Student: The target is a DprA winged helix domain-containing protein from Acidobacteriota.

Target sequence: MTPEPTPRNEETLRRVQGEFLEMPGLRLTEPQARRLWGLDHDVCEALLQTLVDANFLFRTRDGAFMRVEQTPLRAGLRARTEKIAAA

Starting minibinder: SLSPAEEERRWMRHIMAFRDAWRRVRRRNGERVPWTADAVREAIRSIDDPEVAREALDVLDGRPVPESPAAEFYAGLFAAARAA

The predicted pose of the binder on its target:
């Protein structure tokens, strides 16, 4: 289920996704997210479900949304070194 | 004691204050500021609401706080920063 995004919905989706990127441990239920971003229920649920469908978020057992872990497991865990780009 | 609605409003006050504070840290220090206890503490220090700032700092530093939705939220949010 993916209605074609409009420019406004796409901008809001990027902002929502950005919040989860900015605060790595962020955990929100739909009502908390709706109130935090000032969205209607249907809009908020659709955006969160879109991010779940994209494997960016997952639903916890108690009904909250959190980021999916980005680092895949391998034989032995390895820290990823990322260089901060200078402008 | 607080009703569920009152607890939700209190939680909202906490998360909104911290979100705004973290955005201030990112504006000051760059979008790639690491998620660490020092950076989170800088954000908390910028919160003008002393009740919010004190509770967030207590959770970050591992001091006992009364159980509440806000305290549980901070514990989860700050776990990675405390480990770093």
């Amino acid at each position: 289920m993916t209605p074609e995004p409009t420019p406004r919905n796409e901008e809001t989706l990027r902002r929502v996704q950005g919040e989860f990127l900015e605060m790595p441990g962020l955990r929100l239920t739909e009502p908390q997210a709706r109130r935090l971003w000032g969205l209607d229920h249907d809009v908020c649920e659709a955006l969160l479900q879109t991010l779940v469908d994209a494997n960016f978020l997952f639903r916890t057992r108690d009904g909250a949304f959190m980021r999916v872990e980005q680092t895949p497991l391998r034989a032995g865990l390895r820290a990823r070194t990322e260089k901060i780009a200078a402008a | 004691s607080l009703s569920p609605a009152e607890e939700e409003r209190r939680w909202m006050r906490h998360i909104m204050a911290f979100r705004d504070a973290w955005r201030r840290v990112r504006r000051r220090n760059g979008e790639r500021v690491p998620w660490t206890a020092d950076a989170v503490r800088e954000a908390i220090r910028s919160i003008d609401d002393p009740e919010v700032a004190r509770e967030a700092l207590d959770v970050l530093d591992g001091r006992p706080v009364p159980e509440s939705p806000a305290a549980e939220f901070y514990a989860g949010l700050f776990a990675a920063a405390r480990a770093a």

The structures and binding outcomes here are all predictions, with no affinity measurement behind them. What does R19I/R23Q do to the binder?

Tutor: It is expected to reduce affinity sharply. In the parent, the best design so far, R19 lies against target E19 and M23, while R23 forms a salt bridge with that same glutamate. The variant cannot be placed reliably on the target. Losing positive charge beside an acidic residue is a plausible cause, though the two substitutions cannot be judged separately.

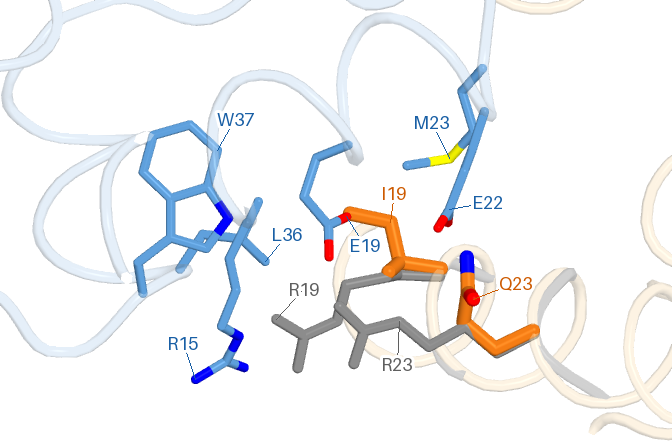
R19I/R23Q is laid onto the parent's pose near target E19, E22 and M23, with old side chains gray, new ones orange and target residues blue. Here and below, any dashes link polar atoms that lie close in one sampled model; only those that persist from model to model count as bonds in the text.

Student: What about P4E/W11F?

Tutor: Predicted affinity stays about level, so the parent is kept. Neither proline nor glutamate at binder position 4 holds a steady contact. W11 rests against target L28 and Q32, whereas the smaller phenylalanine meets Q32 and R35, perhaps trading one contact for a comparable one.

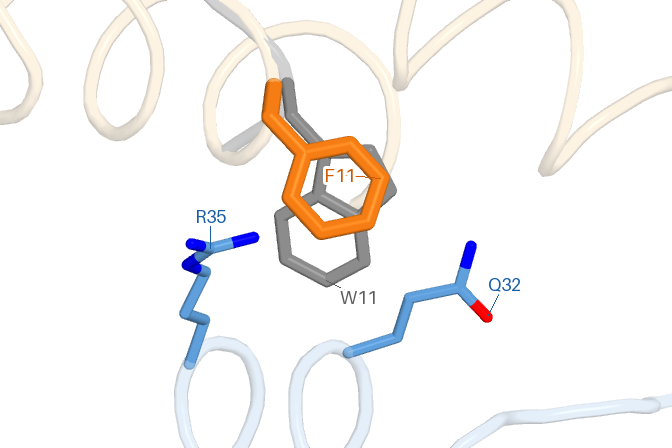
W11F is shown beside target Q32 and R35, with the parent laid onto the new pose.

Student: And if the pair is E8D/W11F?

Tutor: No real change in affinity is expected, and neither substitution is retained. Aspartate is shorter than glutamate, but binder D8 keeps the contact and salt bridge with target R35. F11 now meets only Q32, suggesting that the tryptophan's reach to target L28 is dispensable.

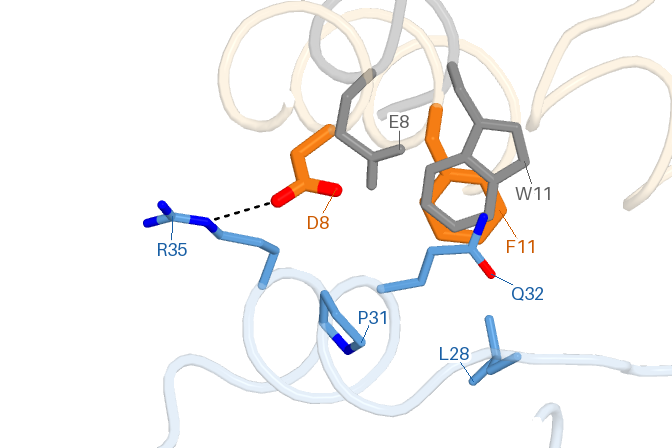
E8D/W11F is shown with target L28, P31, Q32 and R35.

Student: How does R19F/R23Q fare?

Tutor: A large drop in affinity is expected. The binder again gives up the arginines that meet target E19 and M23, and no dependable binding arrangement emerges. Phenylalanine could suit a methionine, but it offers glutamate no countercharge. Since both pairs tried here include R23Q, that substitution alone might account for their losses.

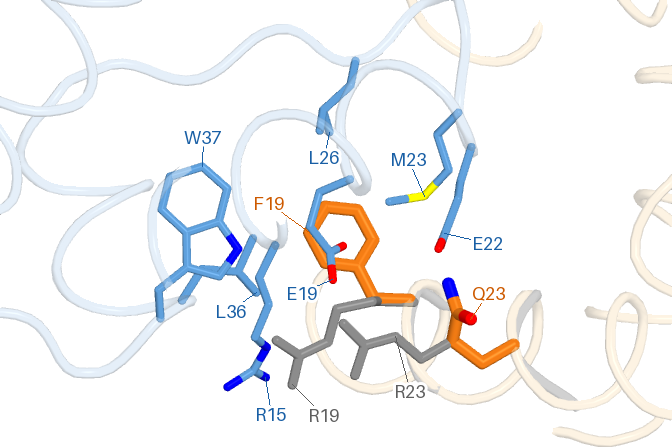
R19F/R23Q is overlaid on the parent's pose near target E19, E22 and M23.

Student: What happens with F18Q?

Tutor: This is expected to reduce affinity. Binder F18 sits against target M23, and with glutamine there the binder's placement becomes uncertain. A polar amide probably suits this spot less well than a hydrophobic side chain.

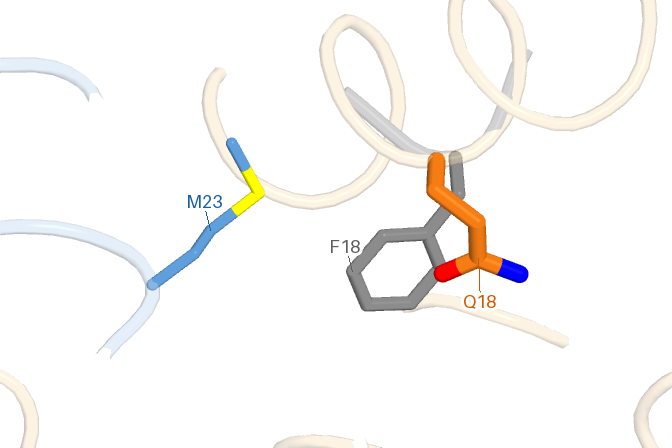
F18Q is laid onto the parent's pose beside target M23.

Student: What does I15F do?

Tutor: It is expected to enhance affinity, and the variant becomes the parent. Binder I15 reaches only target L36, while phenylalanine spans M23, L26 and L36. Elsewhere, binder L77 picks up target M23 and binder A80 meets target P24. The longer nonpolar side chain may fill this hydrophobic patch better.

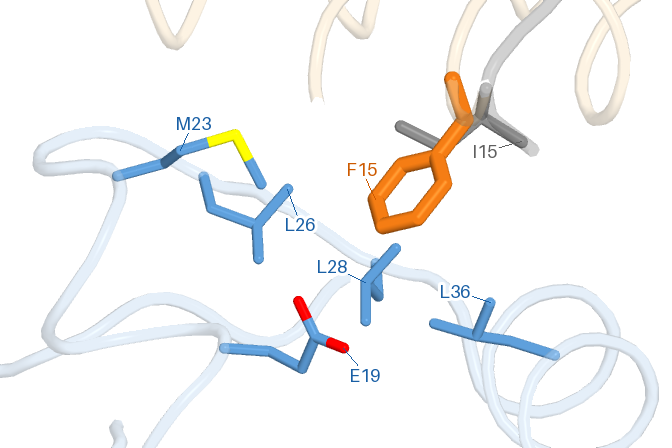
I15F is shown among target M23, L26, L28 and L36.

Student: How about E72P?

Tutor: Affinity is expected to fall, so E72 stays. This glutamate in the binder's fourth helix only grazes target R27. Proline makes no steady contact, and binder A80 loses target P24. Removing a negative charge near an arginine may matter, as may proline's tendency to disturb a helix.

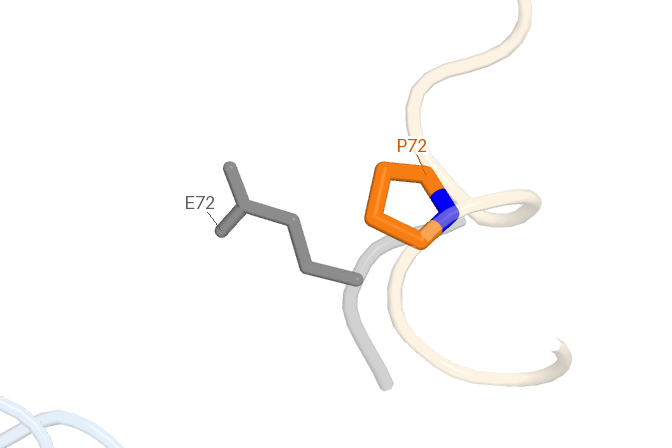
E72P is shown with no target residue close enough to be drawn.

Student: What comes of E8M?

Tutor: The expected effect is enhanced affinity, so M8 joins F15 in the parent. Binder E8 has a salt bridge with target R35. Methionine gives that up but lies along target P31, Q32 and R35. Binder R23 also settles against target E22, while binder A80 loses target P24. An exposed salt bridge competes with water, so covering the proline and the carbon stretches of its neighbors may be worth more.

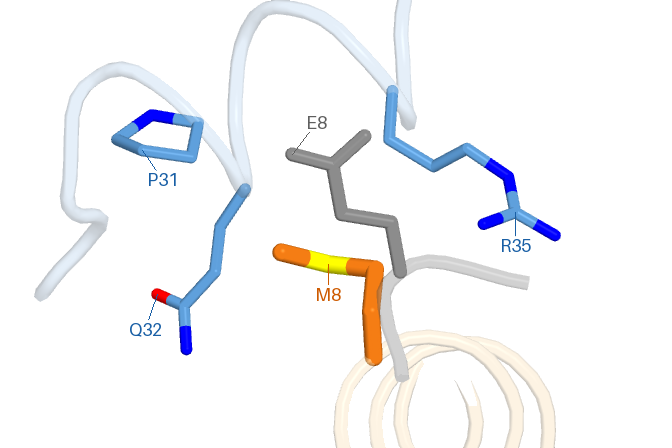
E8M is shown against target P31, Q32 and R35.

Student: And P69I?

Tutor: That is expected to reduce affinity and is dropped. At position 69, in the binder's fourth helix, both proline and isoleucine just brush target Q32, so the contacts do not explain the loss.

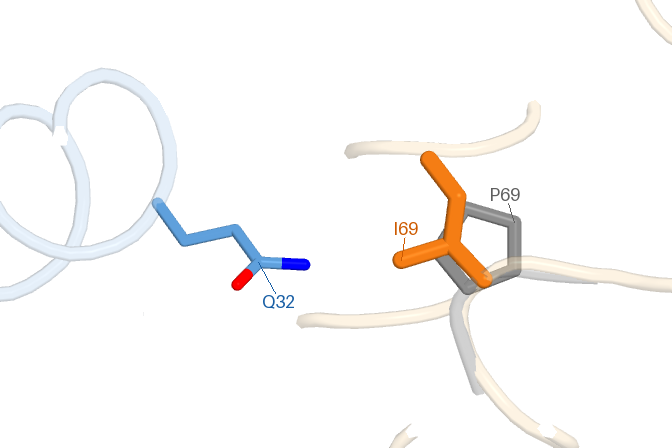
P69I is shown near target Q32.

Student: What is the outcome for W11N/R19Y?

Tutor: Predicted affinity falls steeply. In the current parent, W11 contacts target L28 and Q32, and R19 forms a salt bridge with target E19 while lying against M23. The variant has no trustworthy placement. Asparagine removes a broad aromatic surface and tyrosine removes a charge, so either or both could be responsible.

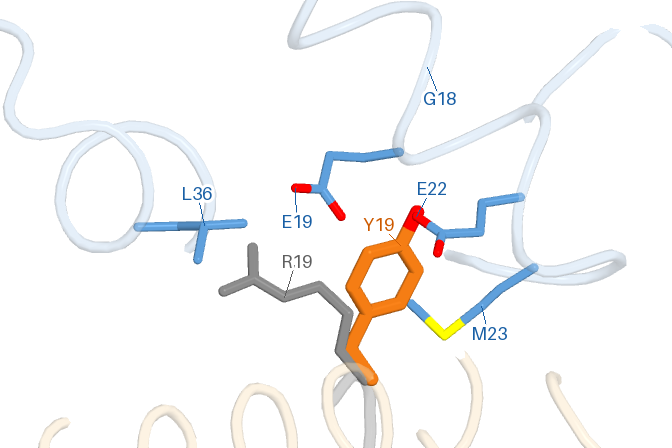
R19Y is laid onto the parent's pose near target E19, E22 and M23.

Student: What does F18I give?

Tutor: Affinity is expected to be much the same, and the parent keeps F18. Isoleucine loses the contact with target M23, while binder W22 gains contacts with target E22 and M23, possibly compensating. Set beside F18Q, this suggests that hydrophobic character at position 18 matters more than the ring's direct contact.

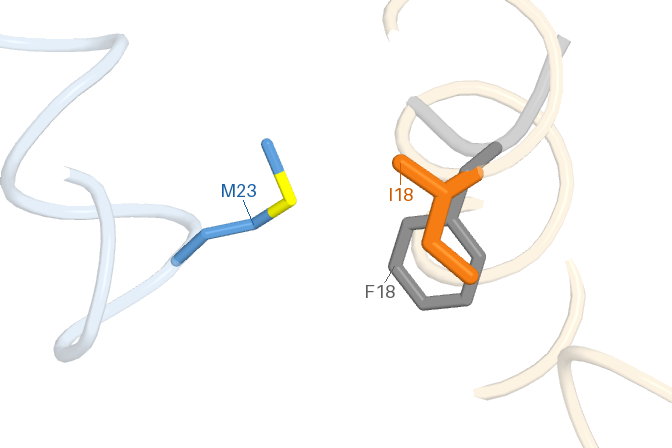
F18I is shown beside target M23.

Student: How does M16L/P69K compare?

Tutor: It is expected to leave affinity essentially unchanged and is not adopted. Binder position 16 only skims target L36, and position 69 only skims target Q32, both before and after. Binder R23 loses some close contact with target E22 at no evident net cost. With lysine tolerated in this pair, proline does not appear essential at 69.

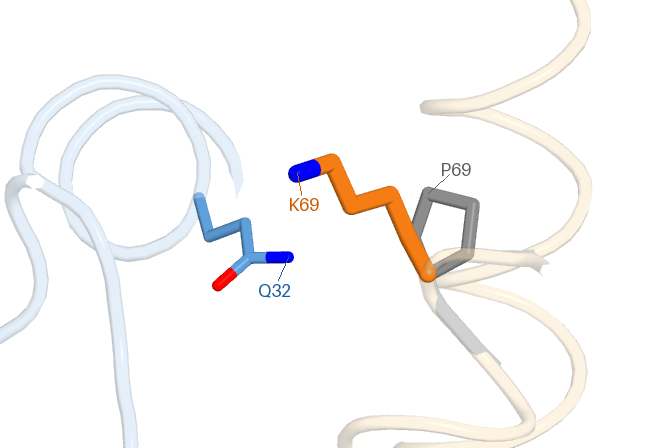
P69K is shown near target Q32.

Student: What about L77Y?

Tutor: It is expected to reduce affinity greatly. Binder L77, in the fourth helix, nestles against target M23, G25 and L26. Tyrosine meets the same residues, so their identity does not explain the result. Its bulky ring or polar hydroxyl may fit poorly against this target loop, and leucine is retained.

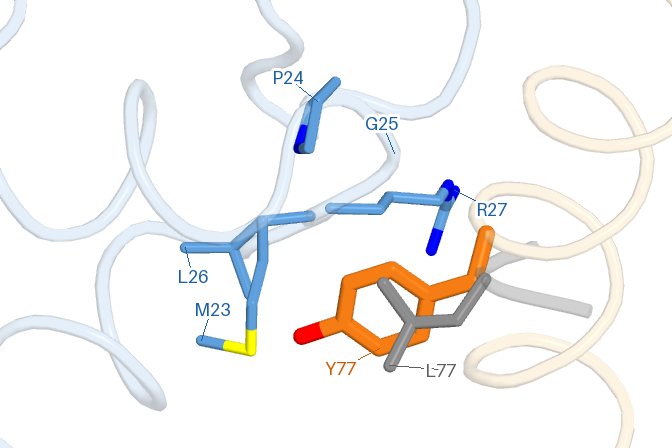
L77Y is shown against target M23, P24, G25, L26 and R27.

Student: What follows from F15M?

Tutor: Little difference in affinity is expected, so F15 remains. Methionine keeps target L36 but loses M23 and L26. That leaves the same partner isoleucine had, so those extra contacts cannot be the whole explanation for the gain from I15F. A longer hydrophobic side chain may be what counts, whether or not it is aromatic.

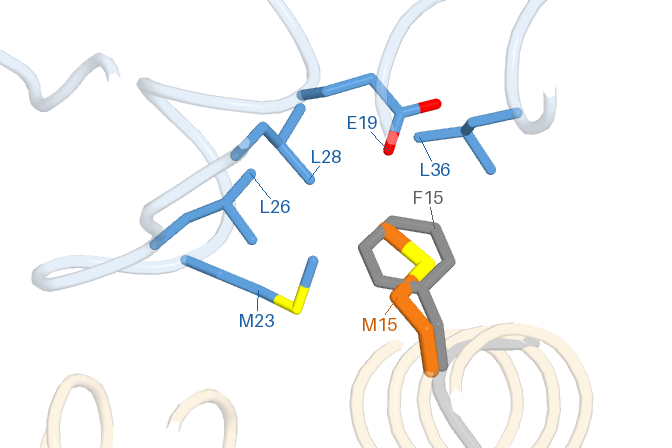
F15M is shown among target M23, L26, L28 and L36.

Student: And R23L/A83G?

Tutor: Reduced affinity is expected from this pair. In the parent, R23 forms salt bridges with target E19 and E22, whereas leucine makes only glancing contact with E22. Binder W11 gains target L36, but that does not rescue the variant. Position 83 has no steady contact either way, making the lost charge the likelier cause, although glycine could also loosen the binder's helix.

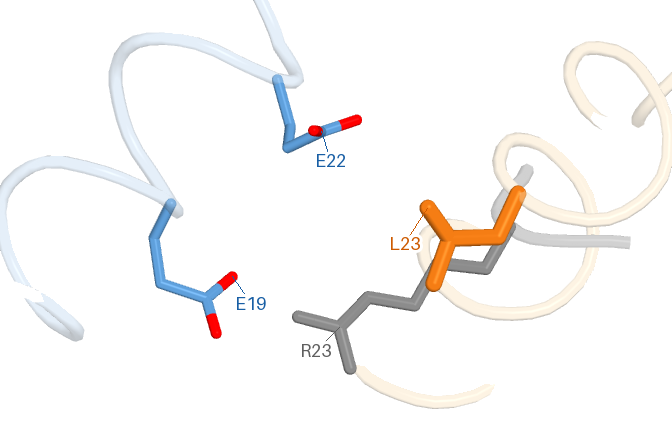
R23L is shown beside target E19 and E22.

Student: What does M12W/R26K do?

Tutor: Together they are expected to enhance affinity, and both enter the parent. Binder W12 meets target R35 and L36 as methionine did, but offers a broad ring that can lie along an arginine and cover a leucine. Binder K26 preserves the salt bridge with target E22 and adds close contact with it. Binder A80 also regains target P24. Neither substitution is tested alone, so the credit belongs to the pair.

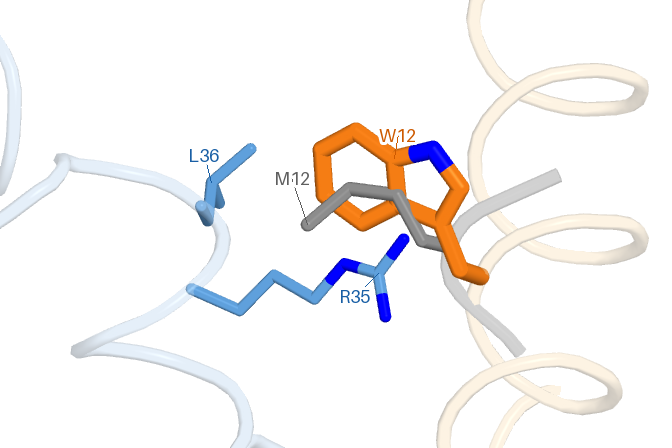
M12W is shown against target R35 and L36.

Student: What happens with G76Q?

Tutor: The prediction is reduced affinity. Binder G76 lies lightly against target P24 and G25. Glutamine reaches target R27 and M66, while binder A80 loses target P24. Adding a side chain may keep the binder's fourth helix from sitting close to the loop, despite the new contacts, so glycine stays.

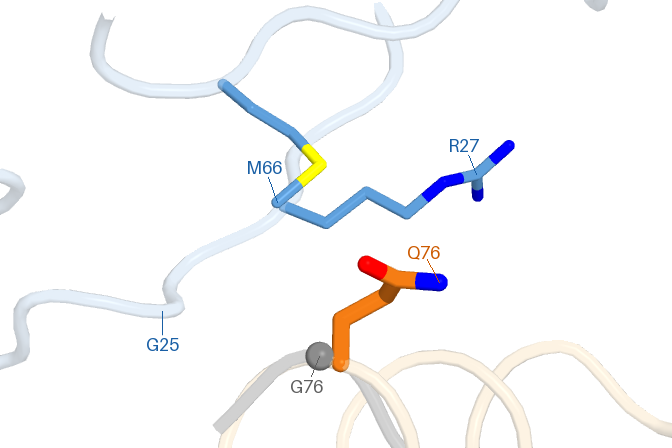
G76Q is shown with target G25, R27 and M66.

Student: Which design is best overall?

Tutor: The one carrying E8M/M12W/I15F/R26K, which is expected to bind far more strongly than the starting design and has a confidently modelled interface.

Final sequence: SLSPAEEMRRWWRHFMAFRDAWRRVKRRNGERVPWTADAVREAIRSIDDPEVAREALDVLDGRPVPESPAAEFYAGLFAAARAA

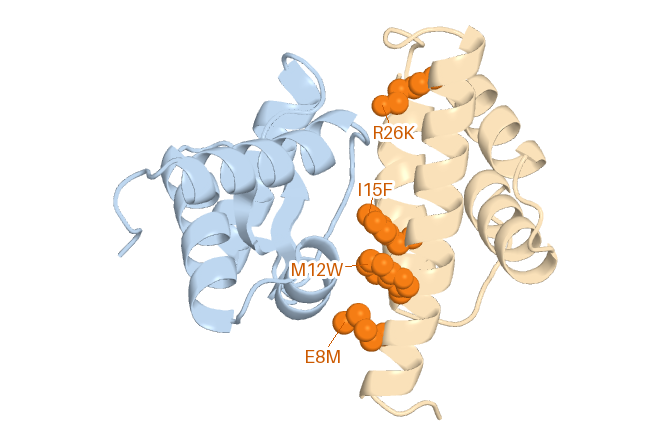
The final complex shows the target in pale blue and the binder in pale orange, with side chains that differ from the start as orange spheres.

Student: So what does this target want from a binder?

Tutor: The predictions favor nonpolar coverage from the binder's first helix: methionine at 8 along target P31, Q32 and R35, an aromatic at 11 near Q32, and phenylalanine or methionine at 15 by L36. Position 18 accepts phenylalanine or isoleucine. Tryptophan at 12, over target R35 and L36, is favored in combination with lysine at 26.

Farther along that helix, the predictions favor positive charge, with binder R19, R23 and K26 facing target E19 and E22, though each was changed only in pairs. Binder W22 hydrogen bonds to the backbone of target E22, binder W35 covers target M23 and P24, and binder F73 meets target L26, but these were never substituted.

In the fourth helix, the favored choices are glutamate at 72 near target R27, glycine at 76, and leucine at 77 against target M23 and L26. The predictions argue against stripping the arginines at 19 and 23, putting glutamine at 18, isoleucine at 69 or proline at 72, and crowding the target loop with glutamine at 76 or tyrosine at 77.